Engineer: The target is a DUF86 domain-containing protein from Fusobacteriaceae: MSRKWKLRVEDALQSIYYIQEDTKNMTYEDFEDNRLVRQAVERNLEIIGEALNRIPDDIQNKYPKIPWREIIGVRNFVIHQYFQVSQDIEWDIITNDLEGLKEGLIEIKNNELEE

The starting nanobody, numbered sequentially, is: QVQLQESGGGLVQAGGSLTLSCAVSGLIDDIWLTGWFRQAPGKEREFVAAIRWAGGSTYYTDSVKGRFTISRDNAKNTVFLQMNSLKPEDTAVYYCAARVLVKDPLTGQDDAAMYWGQGTQVTVSS

Predicted starting complex, target first:
């Protein structure tokens, strides 16, 4: 039987793909002006955060280069809208964090799940 | 628990400068975002500036961009707001705030909590 959290790793990778495809030709101004893309990005950031939150703590501790708490925090931020700079934070995550997260999740998939 | 204590408020003439400080203590490893809000009399509390605890990215509301700078001293766990070119409309109580990730003890899932300081008064005279 496959591990439950293997599906969470795949869910996160798929959502990263969707975000990167949806934004790959955008500037920040394009992103700011496109409500449909922003809604899709926000939904996928929620999926990523939920997926990462389901990965076991002992696995998270083995991969400290992955910004677990930063990405999980975006999920709660998107849901609650407490700071009025969600678009700035979303864009910062898209442009600065997602590629490293993708690489880290692929490493987890290769090291922890293929046996 | 996270504890926040502001200092540095006061009275300043328009065009002047102030630096606000927020000393952060407690379970600081759980902090995701820190920043500043302000509340003018009769108005709702509004966001001013924030800094990510890891990585140090900064964010500002439009009305303060170019005038205010948020920064953090990692060694002292202190967050600063440098306020330059102050205007009478900047008059408010300024609150330090922290967004903290917490584990829900019933579900084991991460959730978030907001912690607030007591506030410090900034008054900008014309």
């Amino acid at each position: 039987m496959s591990r439950k959290w293997k599906l969470r790793v795949e869910d996160a990778l798929q959502s990263i793909y969707y975000i990167q495809e949806d934004t790959k030709n955008m500037t920040y101004e394009d992103f700011e002006d496109n409500r449909l893309v922003r809604q899709a990005v926000e939904r996928n950031l929620e999926i990523i955060g939920e997926a990462l939150n389901r990965i076991p703590d002992d696995i998270q501790n083995k991969y400290p280069k992955i910004p677990w708490r930063e990405i999980i925090g975006v999920r709660n931020f998107v849901i609650h809208q407490y700071f009025q700079v969600s678009q700035d934070i979303e864009w910062d995550i898209i442009t600065n964090d997602l590629e490293g997260l993708k690489e880290g999740l692929i490493e987890i998939k290769n090291n922890e799940l293929e046996e | 628990q996270v504890q926040l204590q502001e200092s540095g408020g006061g009275l300043v003439q328009a065009g002047g400068s102030l630096t606000l400080s927020c000393a952060v203590s407690g379970l600081i490893d759980d902090i995701w975002l820190t920043g500043w809000f302000r509340q003018a009399p009769g108005k709702e509390r509004e966001f001013v500036a924030a800094i990510r605890w890891a990585g140090g990215s900064t964010y500002y509301t439009d009305s303060v961009k170019g005038r205010f700078t948020i920064s953090r001293d990692n060694a002292k766990n202190t967050v600063f707001l440098q306020m330059n070119s102050l205007k009478p409309e900047d008059t408010a109580v300024y609150y330090c705030a922290a967004r903290v990730l917490v584990k829900d003890p019933l579900t084991g899932q991460d959730d978030a909590a907001m912690y607030w300081g007591q506030g410090t008064q900034v008054t900008v005279s014309s």

Analyst: All structures and binding effects here are computed predictions, with no experimental measurements behind them.

Engineer: What do the binder swaps D30E, R52Q and L101F do together?

Analyst: They are predicted to be severely damaging, and no reliable bound arrangement emerges. Originally, D30 pairs with target R69, L101 lies against target R69 and G73, and R52 forms salt bridges to target E70, D92 and D97. Removing a positive charge from that acidic patch may be costly, but no swap is isolated.

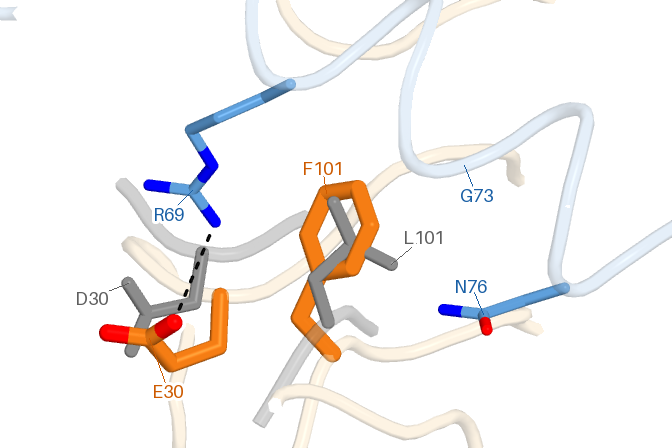
L101F and D30E near target R69, G73 and N76, with old side chains gray, new ones orange and target residues blue. These views use one predicted model apiece and draw its polar contacts as dashes; only those that persist from model to model count as bonds in the text.

Engineer: What about D110M, in CDR3?

Analyst: It is predicted to be tolerated, without gain, so the parent sequence stays. Methionine keeps contact with target I72 and reaches G73, while the backbone hydrogen bond moves from target N53 to N76. Binder D30 loses its salt bridge, so gains and losses may cancel.

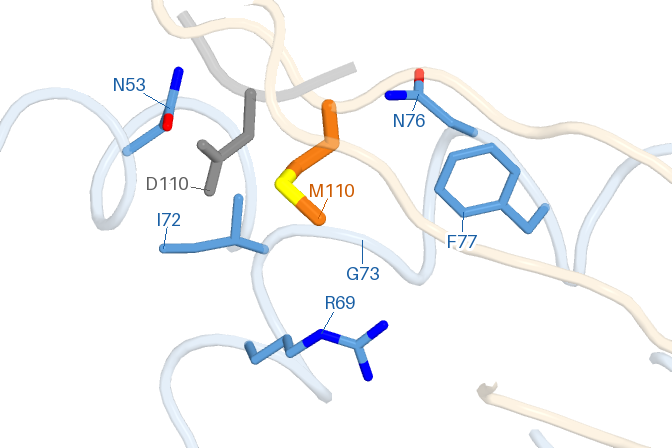
D110M with target N53, I72, G73 and N76.

Engineer: And D29M, D30N and Y59E?

Analyst: This candidate is a far poorer predicted binder, with no dependable placement. Binder D29 only grazed target R69, whereas D30 paired with it. Y59 covered target V85, D88 and I89 and hydrogen-bonded to D92. Glutamate there could repel those aspartates, though the CDR1 swaps may contribute.

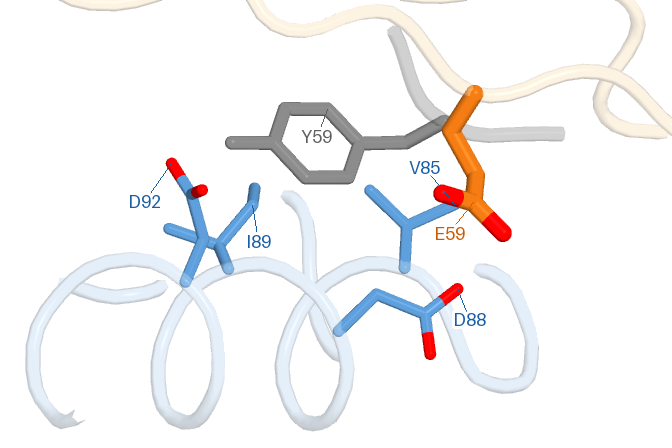
Y59E with target V85, D88, I89 and D92.

Engineer: How do L33I, A54S and Q109D fare?

Analyst: They rank about level with the parent sequence, which is retained. Isoleucine gives up leucine's contacts with target F77 and F83 and merely brushes I89. Serine still meets target E70, and position 109 remains marginal to target N53. Those aromatic contacts from position 33 seem dispensable here.

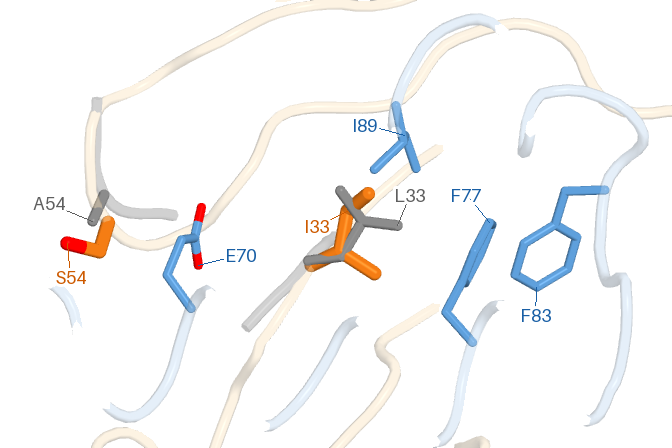
L33I and A54S with target E70, F77, F83 and I89.

Engineer: What happens with D110L?

Analyst: It is predicted to be advantageous and joins the parent sequence. Leucine keeps the backbone hydrogen bond to target N53, adds one to R75, and rests against I72. Binder W32 gains a bond to target R69's backbone, though D30's salt bridge disappears. Since methionine brought no gain, leucine's shape probably matters beyond its being nonpolar.

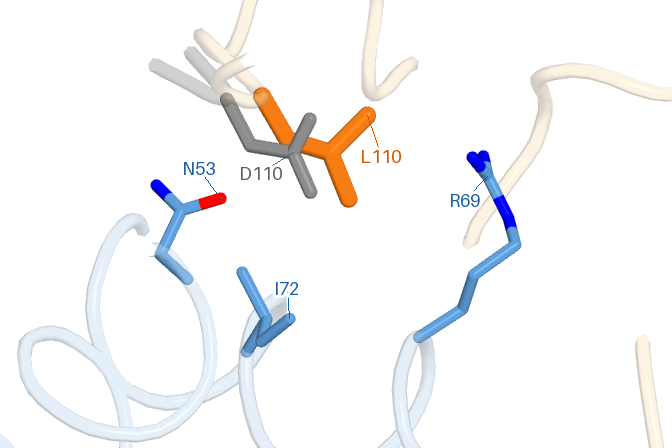
D110L with target N53, R69 and I72.

Engineer: Suppose we add D30S, G55R and R99K?

Analyst: The trio is expected to help and is carried forward. Serine preserves position 30's backbone hydrogen bond to target R69. Where glycine had no stable contact, R55 lies along target E70 and forms a salt bridge with D97. K99 stays against target F77, trading contact with N76 for a bond to G73's backbone. The added charge pairing is a plausible cause, but the credit cannot be divided.

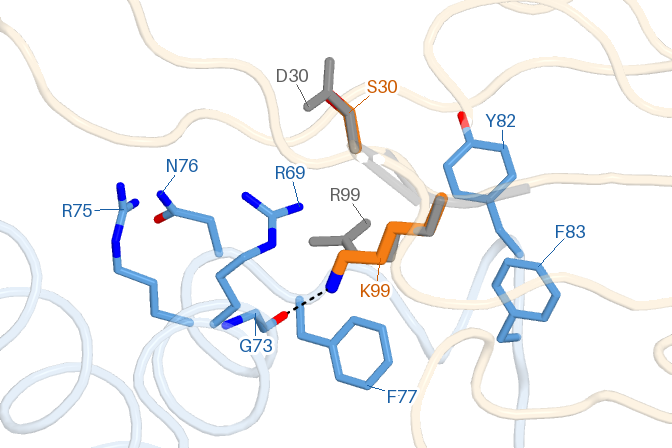
R99K and D30S with target R69, G73, N76 and F77.

Engineer: Where do S57R, A97N and L101I leave us?

Analyst: The candidate ranks far lower, and the binder shifts position. R57 gains salt bridges to target D92 and D97, and N97 bonds to target Y82, where both predecessors hardly reached the target. However, I101 keeps only target G73, and the hydrogen bonds from binder positions 30, 32 and 101 to target R69 vanish. Losing that anchorage may outweigh the additions.

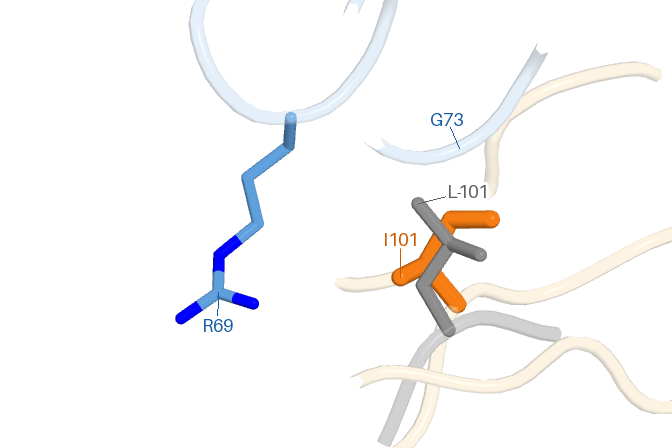
L101I with target R69 and G73.

Engineer: What about Y59T alone, in CDR2?

Analyst: It is computed to be neutral and is not adopted. Threonine touches only target D88, giving up tyrosine's contacts with V85 and I89 and its bond to D92. Binder R52 and R55 now pair with D92, and R52 reaches I89, which may compensate.

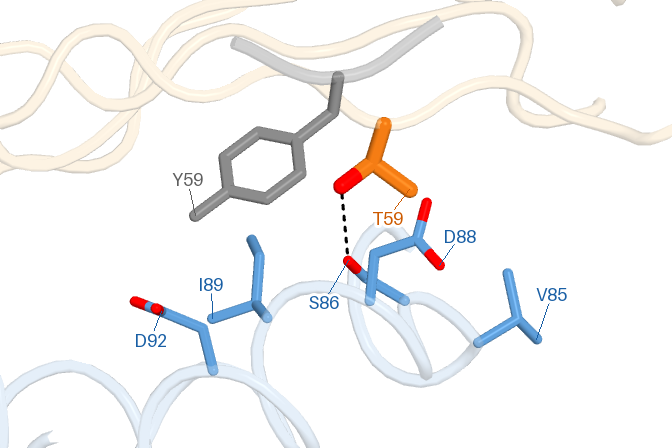
Y59T with target V85, D88, I89 and D92.

Engineer: And W32S, L110W and M114F?

Analyst: They are expected to hurt. In CDR1, W32 spread across target E70, G73, V74 and I89 and bonded to the backbone of R69 and E70; serine only meets E70. W110 retains leucine's backbone bonds and touches more of the target, while position 114 moves from target Y82 and F83 to H80. I suspect the lost W32 surface, though the swaps are confounded.

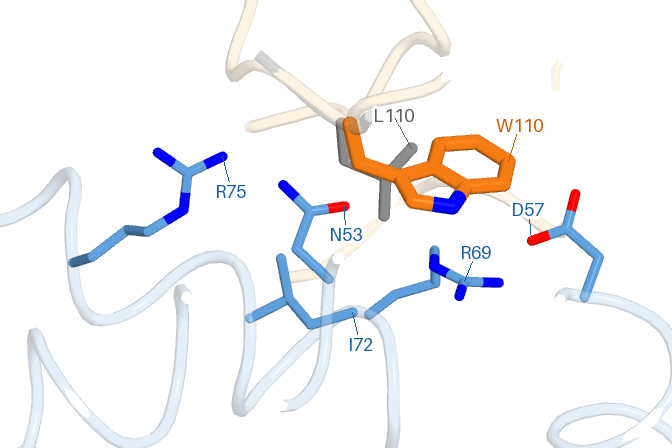
L110W with target N53, R69, I72 and R75.

Engineer: What does D111E do?

Analyst: It gives a better predicted binder and enters the parent sequence. Either acid only skims target R75, and binder F47 and A50 lose contact with target F83. The contacts don't explain the gain.

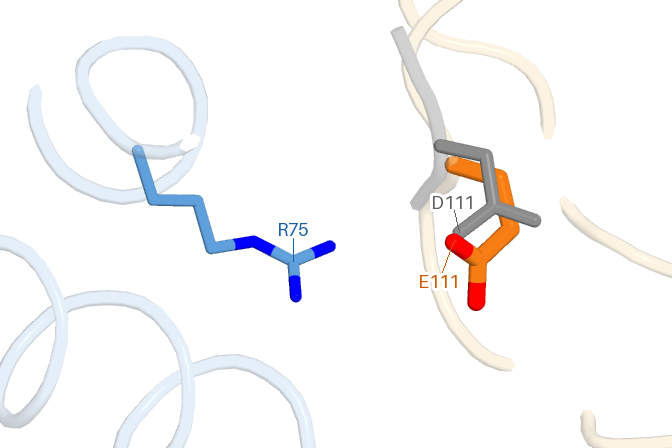
D111E with target R75.

Engineer: How about A54I, K99R and E111D?

Analyst: That combination is computed to be strongly unfavorable. Position 54 stays marginal to target E70. R99 keeps the bond to target G73 but loses F77, and binder R55 leaves target E70. D111 gains a salt bridge with target R75, yet this does not rescue the candidate. Two swaps reverse earlier adopted ones, but their shares are unknown.

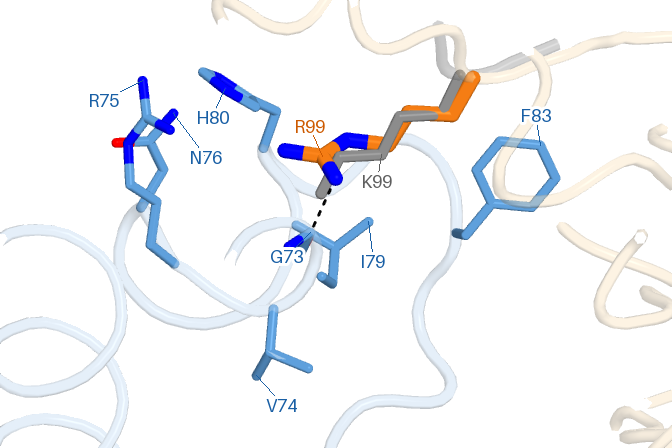
K99R with target G73, V74, R75 and N76.

Engineer: And A113E, in CDR3?

Analyst: Predicted binding is essentially unchanged, so alanine stays. Neither residue makes lasting contact with the target, which probably explains why the charge is tolerated.

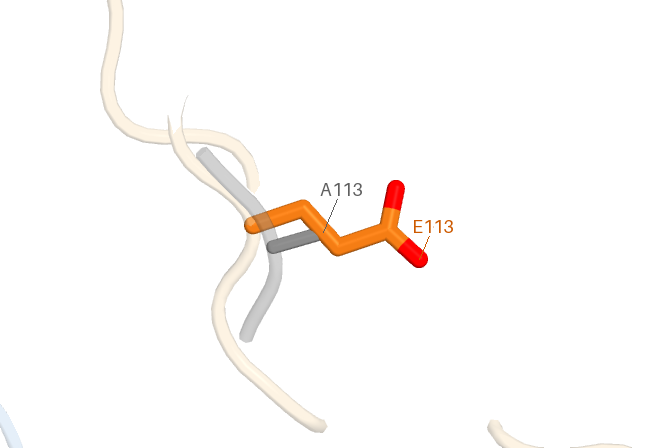
A113E, with no target residue close enough to be drawn.

Engineer: What comes of L106S, Q109L and M114D?

Analyst: They rank much like the parent sequence and are set aside. Position 106 stays clear of the target. L109 adds target R54 to glutamine's contact with N53, and position 114 exchanges target Y82 for I79, with no evident net benefit.

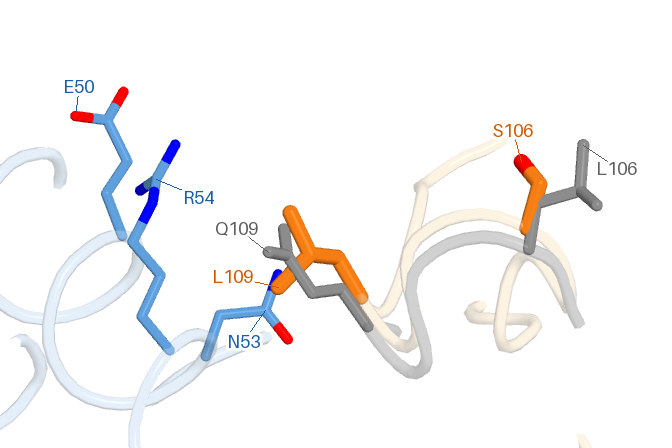
Q109L and L106S with target E50, N53 and R54.

Engineer: What about L101D?

Analyst: It is predicted to be damaging. Leucine lay against target R69 and G73; aspartate abandons both and hydrogen-bonds to N76. A short, charged side chain probably cannot replace that nonpolar cover, even with an arginine nearby.

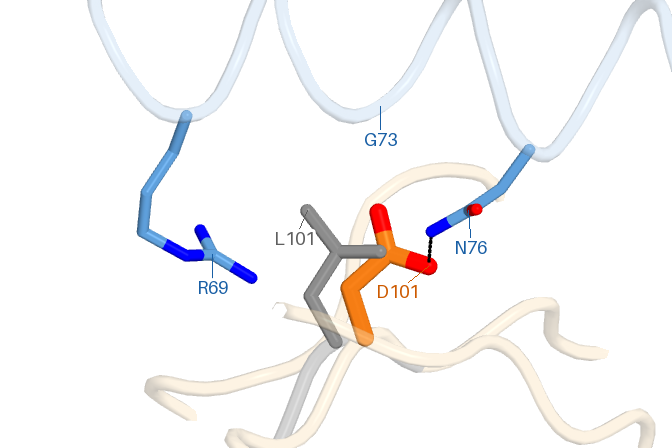
L101D with target R69, G73 and N76.

Engineer: And Y59H?

Analyst: This candidate ranks lower. Histidine still touches target D88, I89 and D92, but loses V85, and its hydrogen bond goes to D88 instead of D92. Threonine also lost V85 and the D92 bond, on an earlier parent sequence, and was tolerated, so those losses alone don't explain the drop.

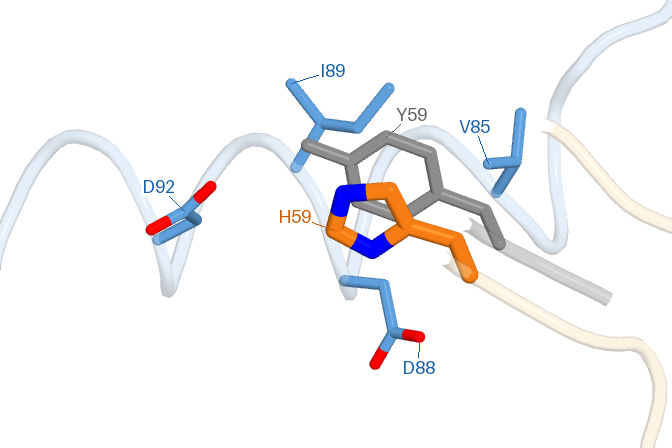
Y59H with target V85, D88, I89 and D92.

Engineer: How do P105S, Q109L and M114D compare?

Analyst: They are predicted to be tolerated, with no advantage, and are not kept. Position 105 has no steady contact either way. L109 again touches target N53 and R54, while D114 leaves target Y82 for V78 and I79. These CDR3 positions appear permissive.

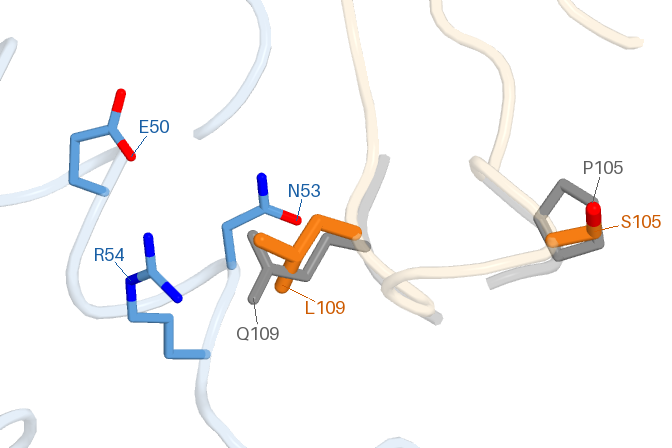
Q109L and P105S with target E50, N53 and R54.

Engineer: Which design is best overall?

Analyst: The one carrying D30S, G55R, R99K, D110L and D111E. It ranks far higher than the start, with moderate confidence in its predicted interface: QVQLQESGGGLVQAGGSLTLSCAVSGLIDSIWLTGWFRQAPGKEREFVAAIRWARGSTYYTDSVKGRFTISRDNAKNTVFLQMNSLKPEDTAVYYCAAKVLVKDPLTGQLEAAMYWGQGTQVTVSS

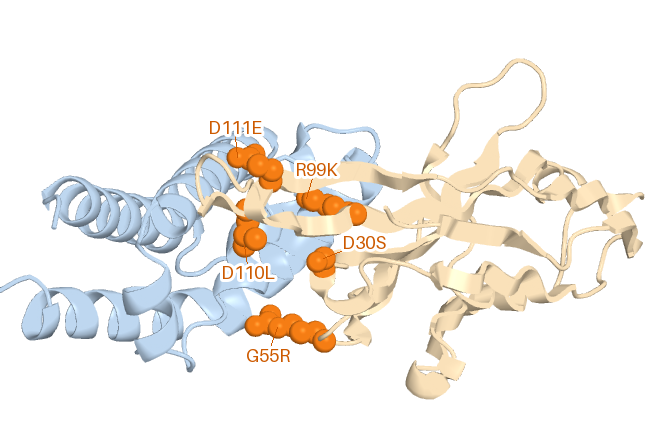
The whole final complex, with the target pale blue, the binder pale orange and side chains differing from the start as orange spheres.

Engineer: What does this target want from a binder?

Analyst: The predictions favor broad cover of the target surface from R69 to F77, using a large aromatic at binder position 32 and leucine at 101, with lysine at 99 and a backbone bond from S30 alongside. They favor leucine at 110 against target I72, and glutamate at 111 for unclear reasons.

Charge pairing comes from binder R52 and R55 facing target E70 and D97, and from K103 facing target D57, though none is tested alone. Binder Y59 covers target V85, D88 and I89, and threonine is an acceptable substitute. Positions 105, 106, 109, 113 and 114 appear forgiving.

The predictions argue against aspartate at 101 and histidine at 59 and, more tentatively, against shrinking W32, neutralizing R52 or placing an acid at 59. Extra salt bridges do not guarantee better predicted binding, particularly when the hydrogen bonds to target R69 are lost.